Mutating a nanobody against a glyoxalase-like protein

The target is a glyoxalase-like domain-containing protein from Cyanophyceae: MKSGLVIYASDRQPLVNFYVHVFELVVRESEEDYTALISGDFELVVIQAPAAYMNSVTIENPPQARESTPIKPVFFTTEPLADLRARIQSMGGQCNLPEQEWSFNDHVVCDGWDVEGNIFQMCLLKKSLT

The starting nanobody, numbered sequentially along its chain, is: QVQLQESGGGLVQAGGSLRLSCAASGRTSKIYSMGWYRQAPGKERELVATITKRGVTYYADSVRGRFTIARDNAKNTVYLQMNSLNPEDTAVYYCNAVEMDPDDPDLEFYWGQGTQVTVSS

All structures and binding outcomes here are computed predictions, not measurements.

1. The first round mutates the binder from M to L at position 100, in CDR3, where methionine rests against V16, N17, V20 and H21 of a target helix. When it comes to this mutation, predicted binding gets much worse, so the starting design remains the parent. No reliable pose emerges, leaving no contacts to explain why so mild a swap costs so much.

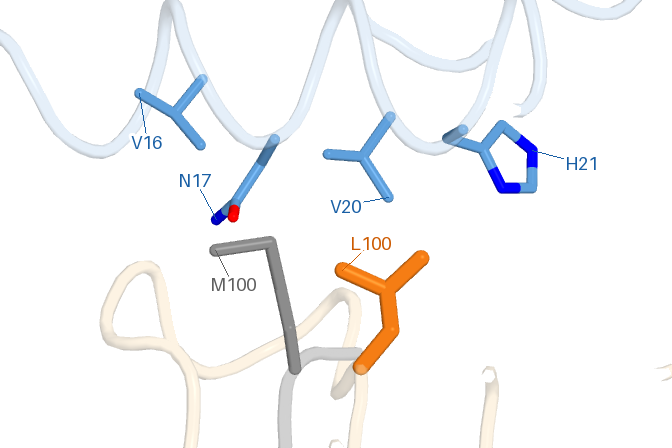
M to L at position 100, with the old side chain gray, the new one orange, and target V16, N17, V20 and H21 blue. Each close-up shows one of several predicted models, with close polar atoms joined by dashes; the description keeps to bonds found in a majority of the models.

2. This round pairs Y to S at position 58, in CDR2, with P to A at position 102, in CDR3. The tyrosine touches target I38, while the proline meets target H21 and M91 and hydrogen-bonds through its backbone to N17. Basically, the pair pushes predicted binding far downward and is dropped. The variant cannot be placed with confidence; lost nonpolar surface or a looser loop could be responsible.

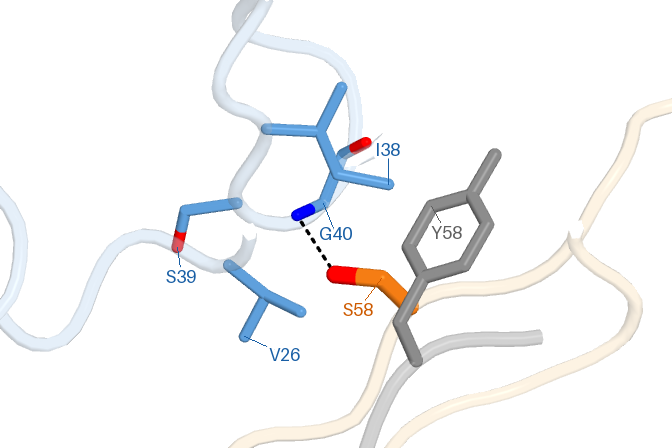
Y to S at position 58, beside target V26, I38, S39 and G40.

3. Next come L to I at position 107 and F to N at position 109, in CDR3. Both original residues contact target V27 and S30; the leucine's backbone also bonds to Q13, and the phenylalanine reaches E29. The variant is expected to lose much of its affinity and is set aside. Its pose is uncertain, but polar asparagine may cover target V27 poorly, or isoleucine may fit differently.

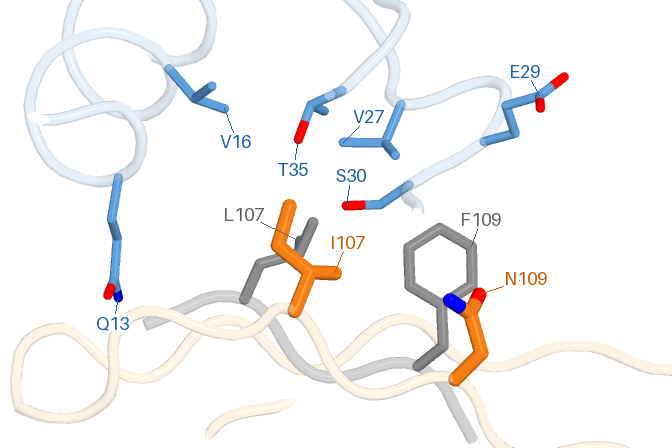
L to I at position 107 and F to N at position 109, near target Q13, V27, E29 and S30.

4. CDR3 now takes P to S at position 102 and D to T at position 106. The proline sits against target H21 and M91, and the aspartate grazes Q13. The binder with both is a weaker predicted hit than the parent, which stays. S102 keeps the backbone bond to target N17 and the M91 contact but loses H21, and T106 holds no lasting contact. Binder V98, M100 and F109 also lose contacts, suggesting that the loop shifts.

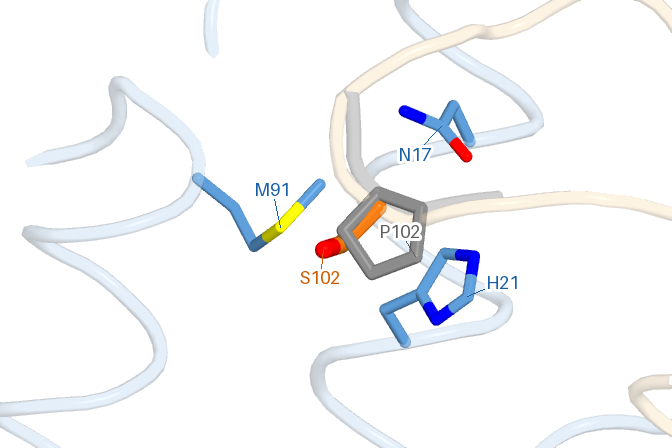
P to S at position 102, with target N17, H21 and M91.

5. The mutations are V to S at position 56, in CDR2, and D to H at position 101, in CDR3. The valine leans on target E24, and the aspartate's backbone bonds to target N17. In summary, the predicted direction for binding is upward, and this variant becomes the parent. S56 still touches E24 and adds a hydrogen bond to it, while H101 only brushes N17 and H21. A hydroxyl plausibly suits a carboxylate better than valine does, though neither mutation is tested alone.

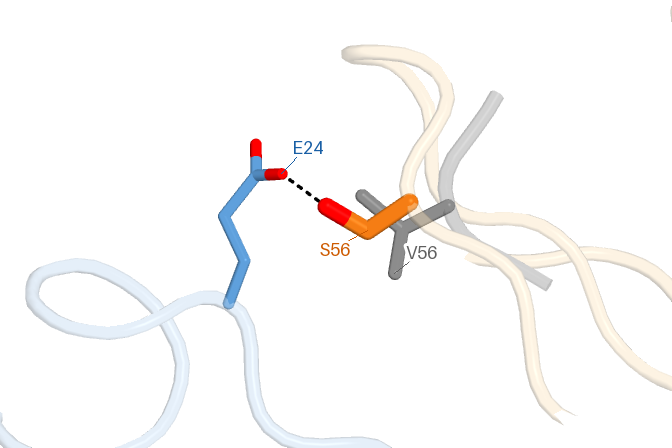
V to S at position 56, beside target E24.

6. This round combines R to E at position 54, in CDR2, with M to Q at position 100. The arginine forms a salt bridge with target E24 but lies near the positive R87; the methionine covers the target helix and bonds through its backbone to H21. Versus the parent, the pair is predicted to bind far worse and is discarded. There is no dependable pose. Glutamate may repel E24, and glutamine may be too polar for the helix's valines.

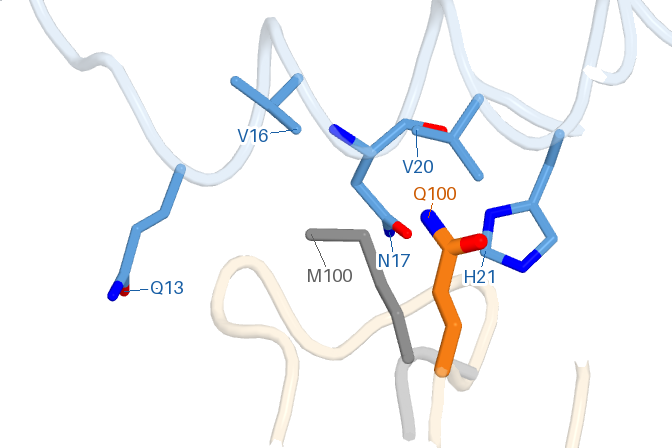
M to Q at position 100, laid onto the earlier design's pose, near target V16, N17, V20 and H21.

7. M to L at position 100 is tried on the current parent, whose methionine still spans target V16, N17, V20 and H21. Now, when it comes to this mutation, modelled binding gets much worse, and the parent stands. Again no trustworthy pose forms, so binder S56 and H101 are evidently not enough to accommodate leucine.

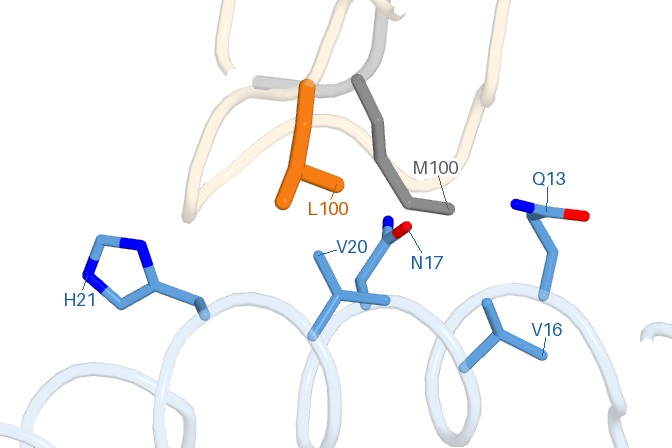
M to L at position 100, with target Q13, V16, N17, V20 and H21.

8. In CDR1, the mutation is Y to E at position 32. The tyrosine lies against target V20, H21 and E24 and hydrogen-bonds to the backbone of V20, E24 and L25. Basically, glutamate pushes predicted binding downward and is not kept. E32 touches V20 and H21 and bonds to H21, but the bonds to the target backbone vanish. Among other shifts, binder M100 loses target V16 and V20. The shorter side chain probably cannot match tyrosine's reach.

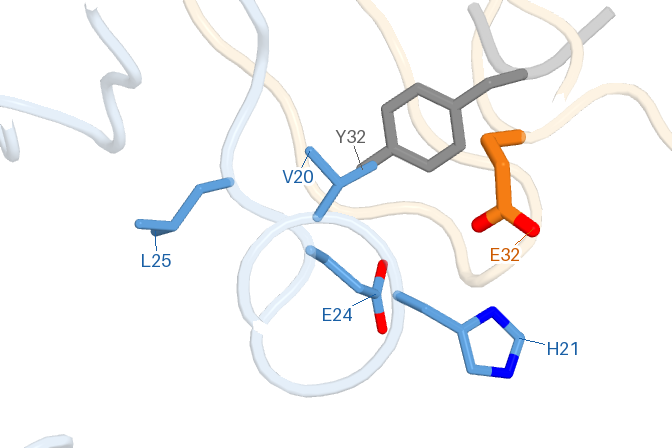
Y to E at position 32, among target V20, H21, E24 and L25.

9. Here K to R at position 53, in CDR2, accompanies M to L at position 100. The lysine has no stable target contact, and the methionine covers the target helix. The variant is predicted to gain affinity and becomes the parent. L100 keeps target N17, V20 and H21, including the backbone bond, but gives up V16. Binder T52 gains contact with target E24, and binder H101 gains a backbone bond to N17, while binder Y32 picks up packing against L25 and loses its bond to V20. Only R53 separates this variant from round 7, so it appears to make leucine workable. Its contacts do not explain how, since it too has no steady hold on the target.

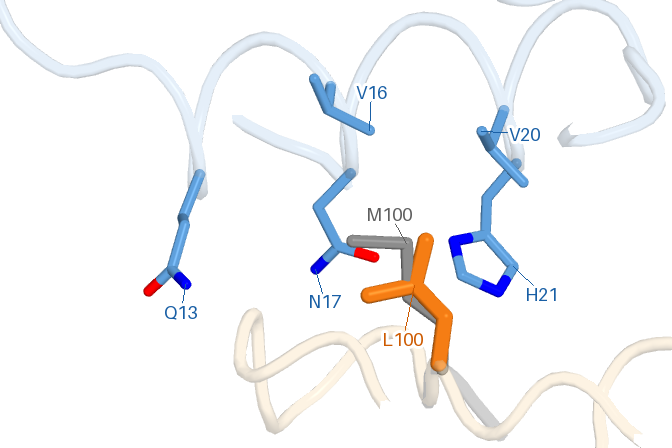
M to L at position 100, facing target Q13, V16, N17, V20 and H21.

10. This round makes L to I at position 100 and P to S at position 102. Between them, the old residues cover target N17, V20, H21 and M91. The binder with this pair is a far weaker predicted hit, and the parent is retained. With no credible pose, one can only infer that branching near the backbone and losing proline's ring may distort the loop.

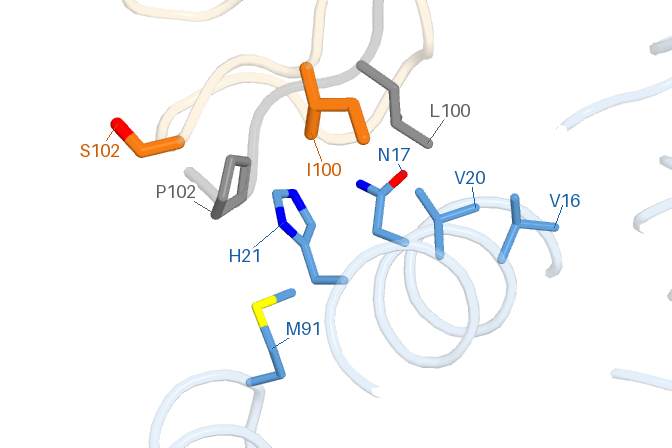
L to I at position 100 and P to S at position 102, near target N17, V20, H21 and M91.

11. Next are S to D at position 56 and D to W at position 106. The serine hydrogen-bonds to target E24, and the aspartate skims Q13. In summary, the computed direction for binding is steeply downward, and neither is kept. The pose is unresolved. Aspartate probably repels E24, though bulky tryptophan could also interfere.

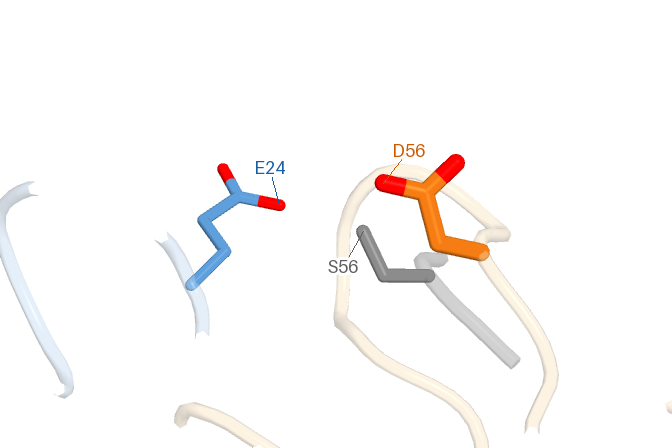
S to D at position 56, next to target E24.

12. The mutation is F to M at position 109, where the ring lies across target V27, E29 and S30. Versus the parent, this variant is predicted to bind better and takes its place. M109 touches only V27, and binder Y32 regains its bond to the backbone of target V20. A flexible nonpolar chain may fit this strand more comfortably than a ring, even while touching less of it.

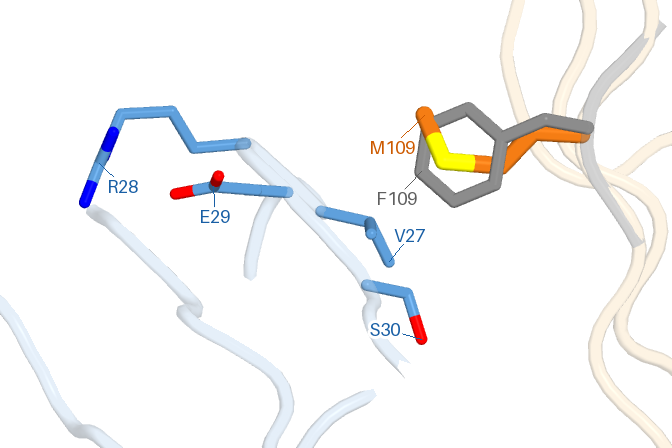
F to M at position 109, along target V27, R28, E29 and S30.

13. P to L at position 102 comes with D to N at position 106. The proline engages target N17, H21 and M91, while the aspartate hardly reaches Q13. When it comes to this pair, predicted binding gets far worse, so the parent stays. L102 keeps H21 and M91 but loses the backbone bond to N17, and N106 merely grazes Q13 and N17. Binder L100 also loses its bond to target H21. Despite some new contacts elsewhere, the loop seems poorly aligned, perhaps for lack of proline.

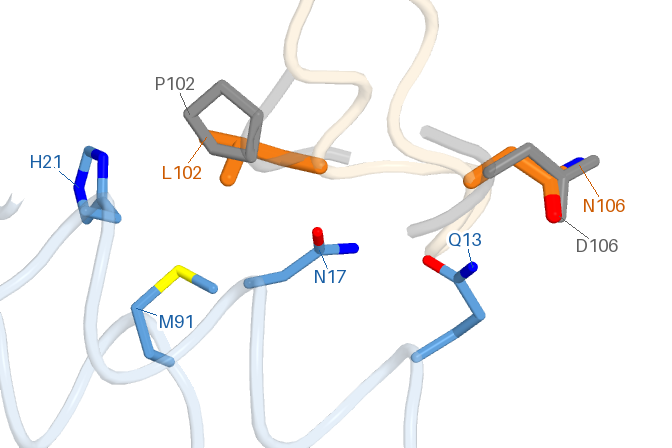
P to L at position 102 and D to N at position 106, with target Q13, N17, H21 and M91.

14. This round joins S to D at position 56 with P to L at position 105, in CDR3. The serine bonds to target E24, and the proline nestles against target Q13, P14 and N17. Basically, the mutations push modelled binding sharply downward and are dropped. No reliable pose results. As in round 11, aspartate beside E24 is a suspect, but losing the proline may also matter.

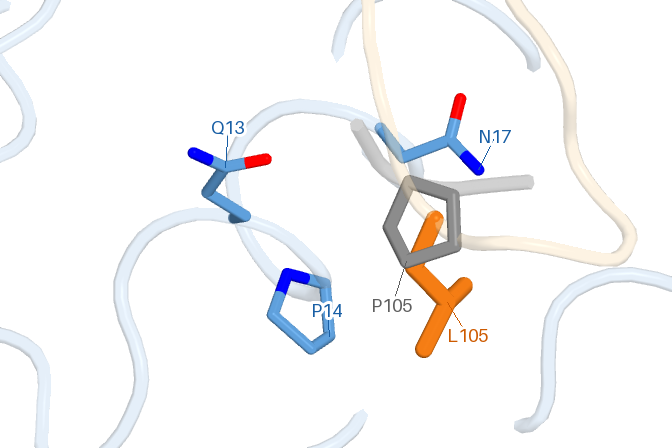
P to L at position 105, beside target Q13, P14 and N17.

15. Now Y to R at position 32 is paired with P to A at position 102. The tyrosine bonds to the target backbone at V20 and L25, and both old residues touch target H21. The variant is expected to lose a great deal of affinity and is not carried forward. Its placement is uncertain, but removing both rings may leave H21 without a snug partner.

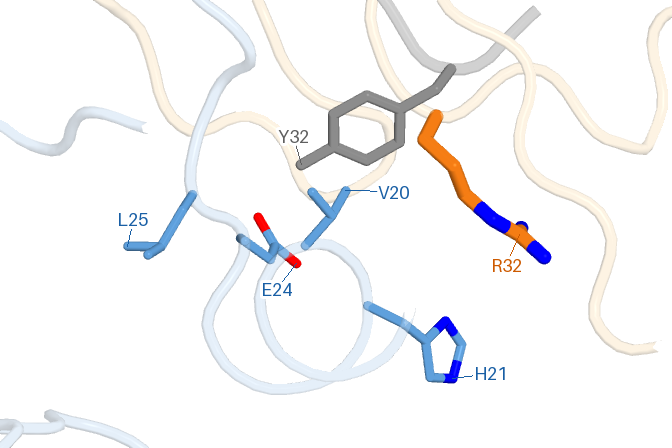
Y to R at position 32, near target V20, H21, E24 and L25.

16. The mutations are R to V at position 54 and L to I at position 107. The arginine pairs with target E24, and the leucine rests on target V27. The binder with both is a much weaker predicted hit, leaving the parent in place. V54 scarcely reaches E24, binder T52 and S56 lose contacts with it too, and I107 moves from V27 to target V16. The salt bridge may anchor CDR2, although the isoleucine could share the blame.

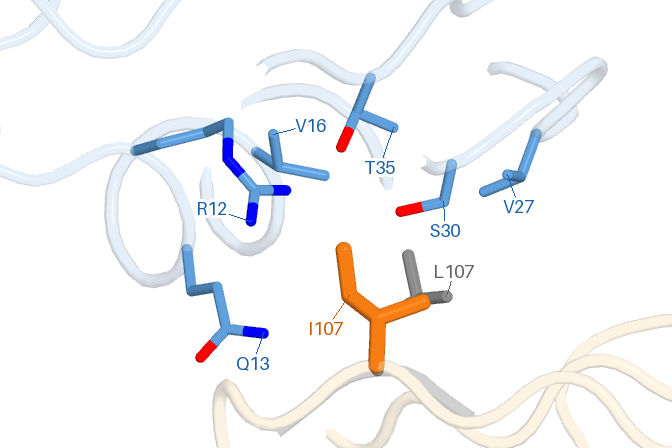
L to I at position 107, among target Q13, V16, V27 and S30.

17. This round makes H to N at position 101, where the histidine's backbone bonds to target N17. In summary, the predicted direction for binding is strongly downward, and histidine stays. N101 has no lasting target contact, binder L100 and P102 lose their backbone bonds, and binder Y32 leaves target H21. Histidine may support the loop's shape in this parent, though its contacts do not show how.

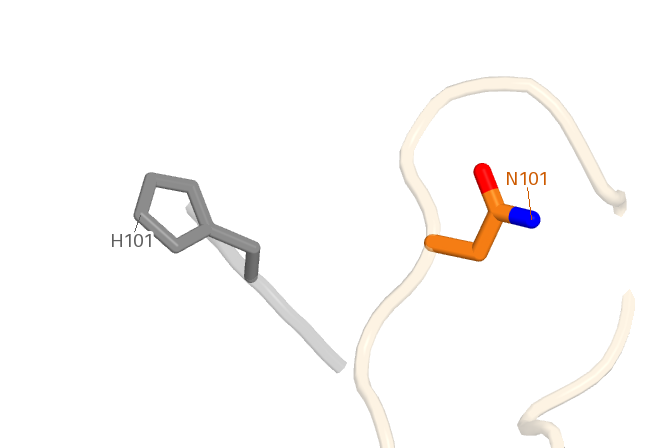
H to N at position 101, with the old binder laid onto the new pose and no target residue near enough to draw.

The best design is the parent from round 12, predicted to bind far better than the start, with a confidently modelled interface. It carries K to R at position 53, V to S at position 56, M to L at position 100, D to H at position 101 and F to M at position 109.

Its sequence is: QVQLQESGGGLVQAGGSLRLSCAASGRTSKIYSMGWYRQAPGKERELVATITRRGSTYYADSVRGRFTIARDNAKNTVYLQMNSLNPEDTAVYYCNAVELHPDDPDLEMYWGQGTQVTVSS

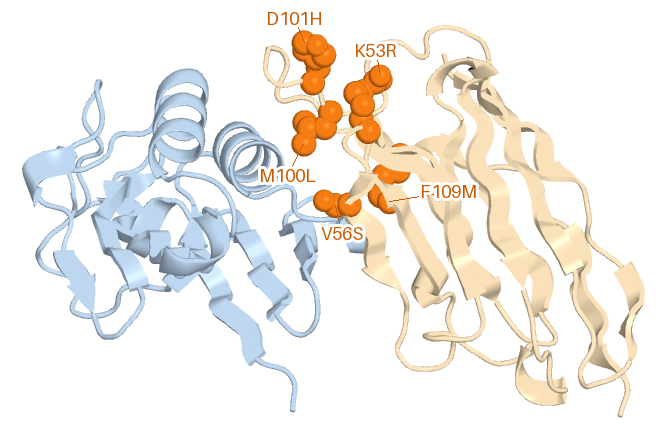
The final complex, with the target pale blue, the binder pale orange and side chains that differ from the start as orange spheres.

Against the target helix from Q13 to H21, the predictions favor a binder with tyrosine at 32 to reach the target backbone, a nonpolar chain at 100, histidine at 101 and prolines at 102 and 105. Leucine at 100 is favored only alongside arginine at 53. Around target E24, they favor a positive charge at 54 and small hydrogen-bond donors, as in binder S56 and the unmutated T52. Over target V27, they favor leucine at 107 and methionine at 109.

The predictions argue against acidic residues at binder positions 32, 54 and 56, polar amides at 100, 101 and 109, isoleucine at 100 or 107, and replacing either proline. Most of these warnings come from paired mutations; only glutamate at 32 and asparagine at 101 are tested alone.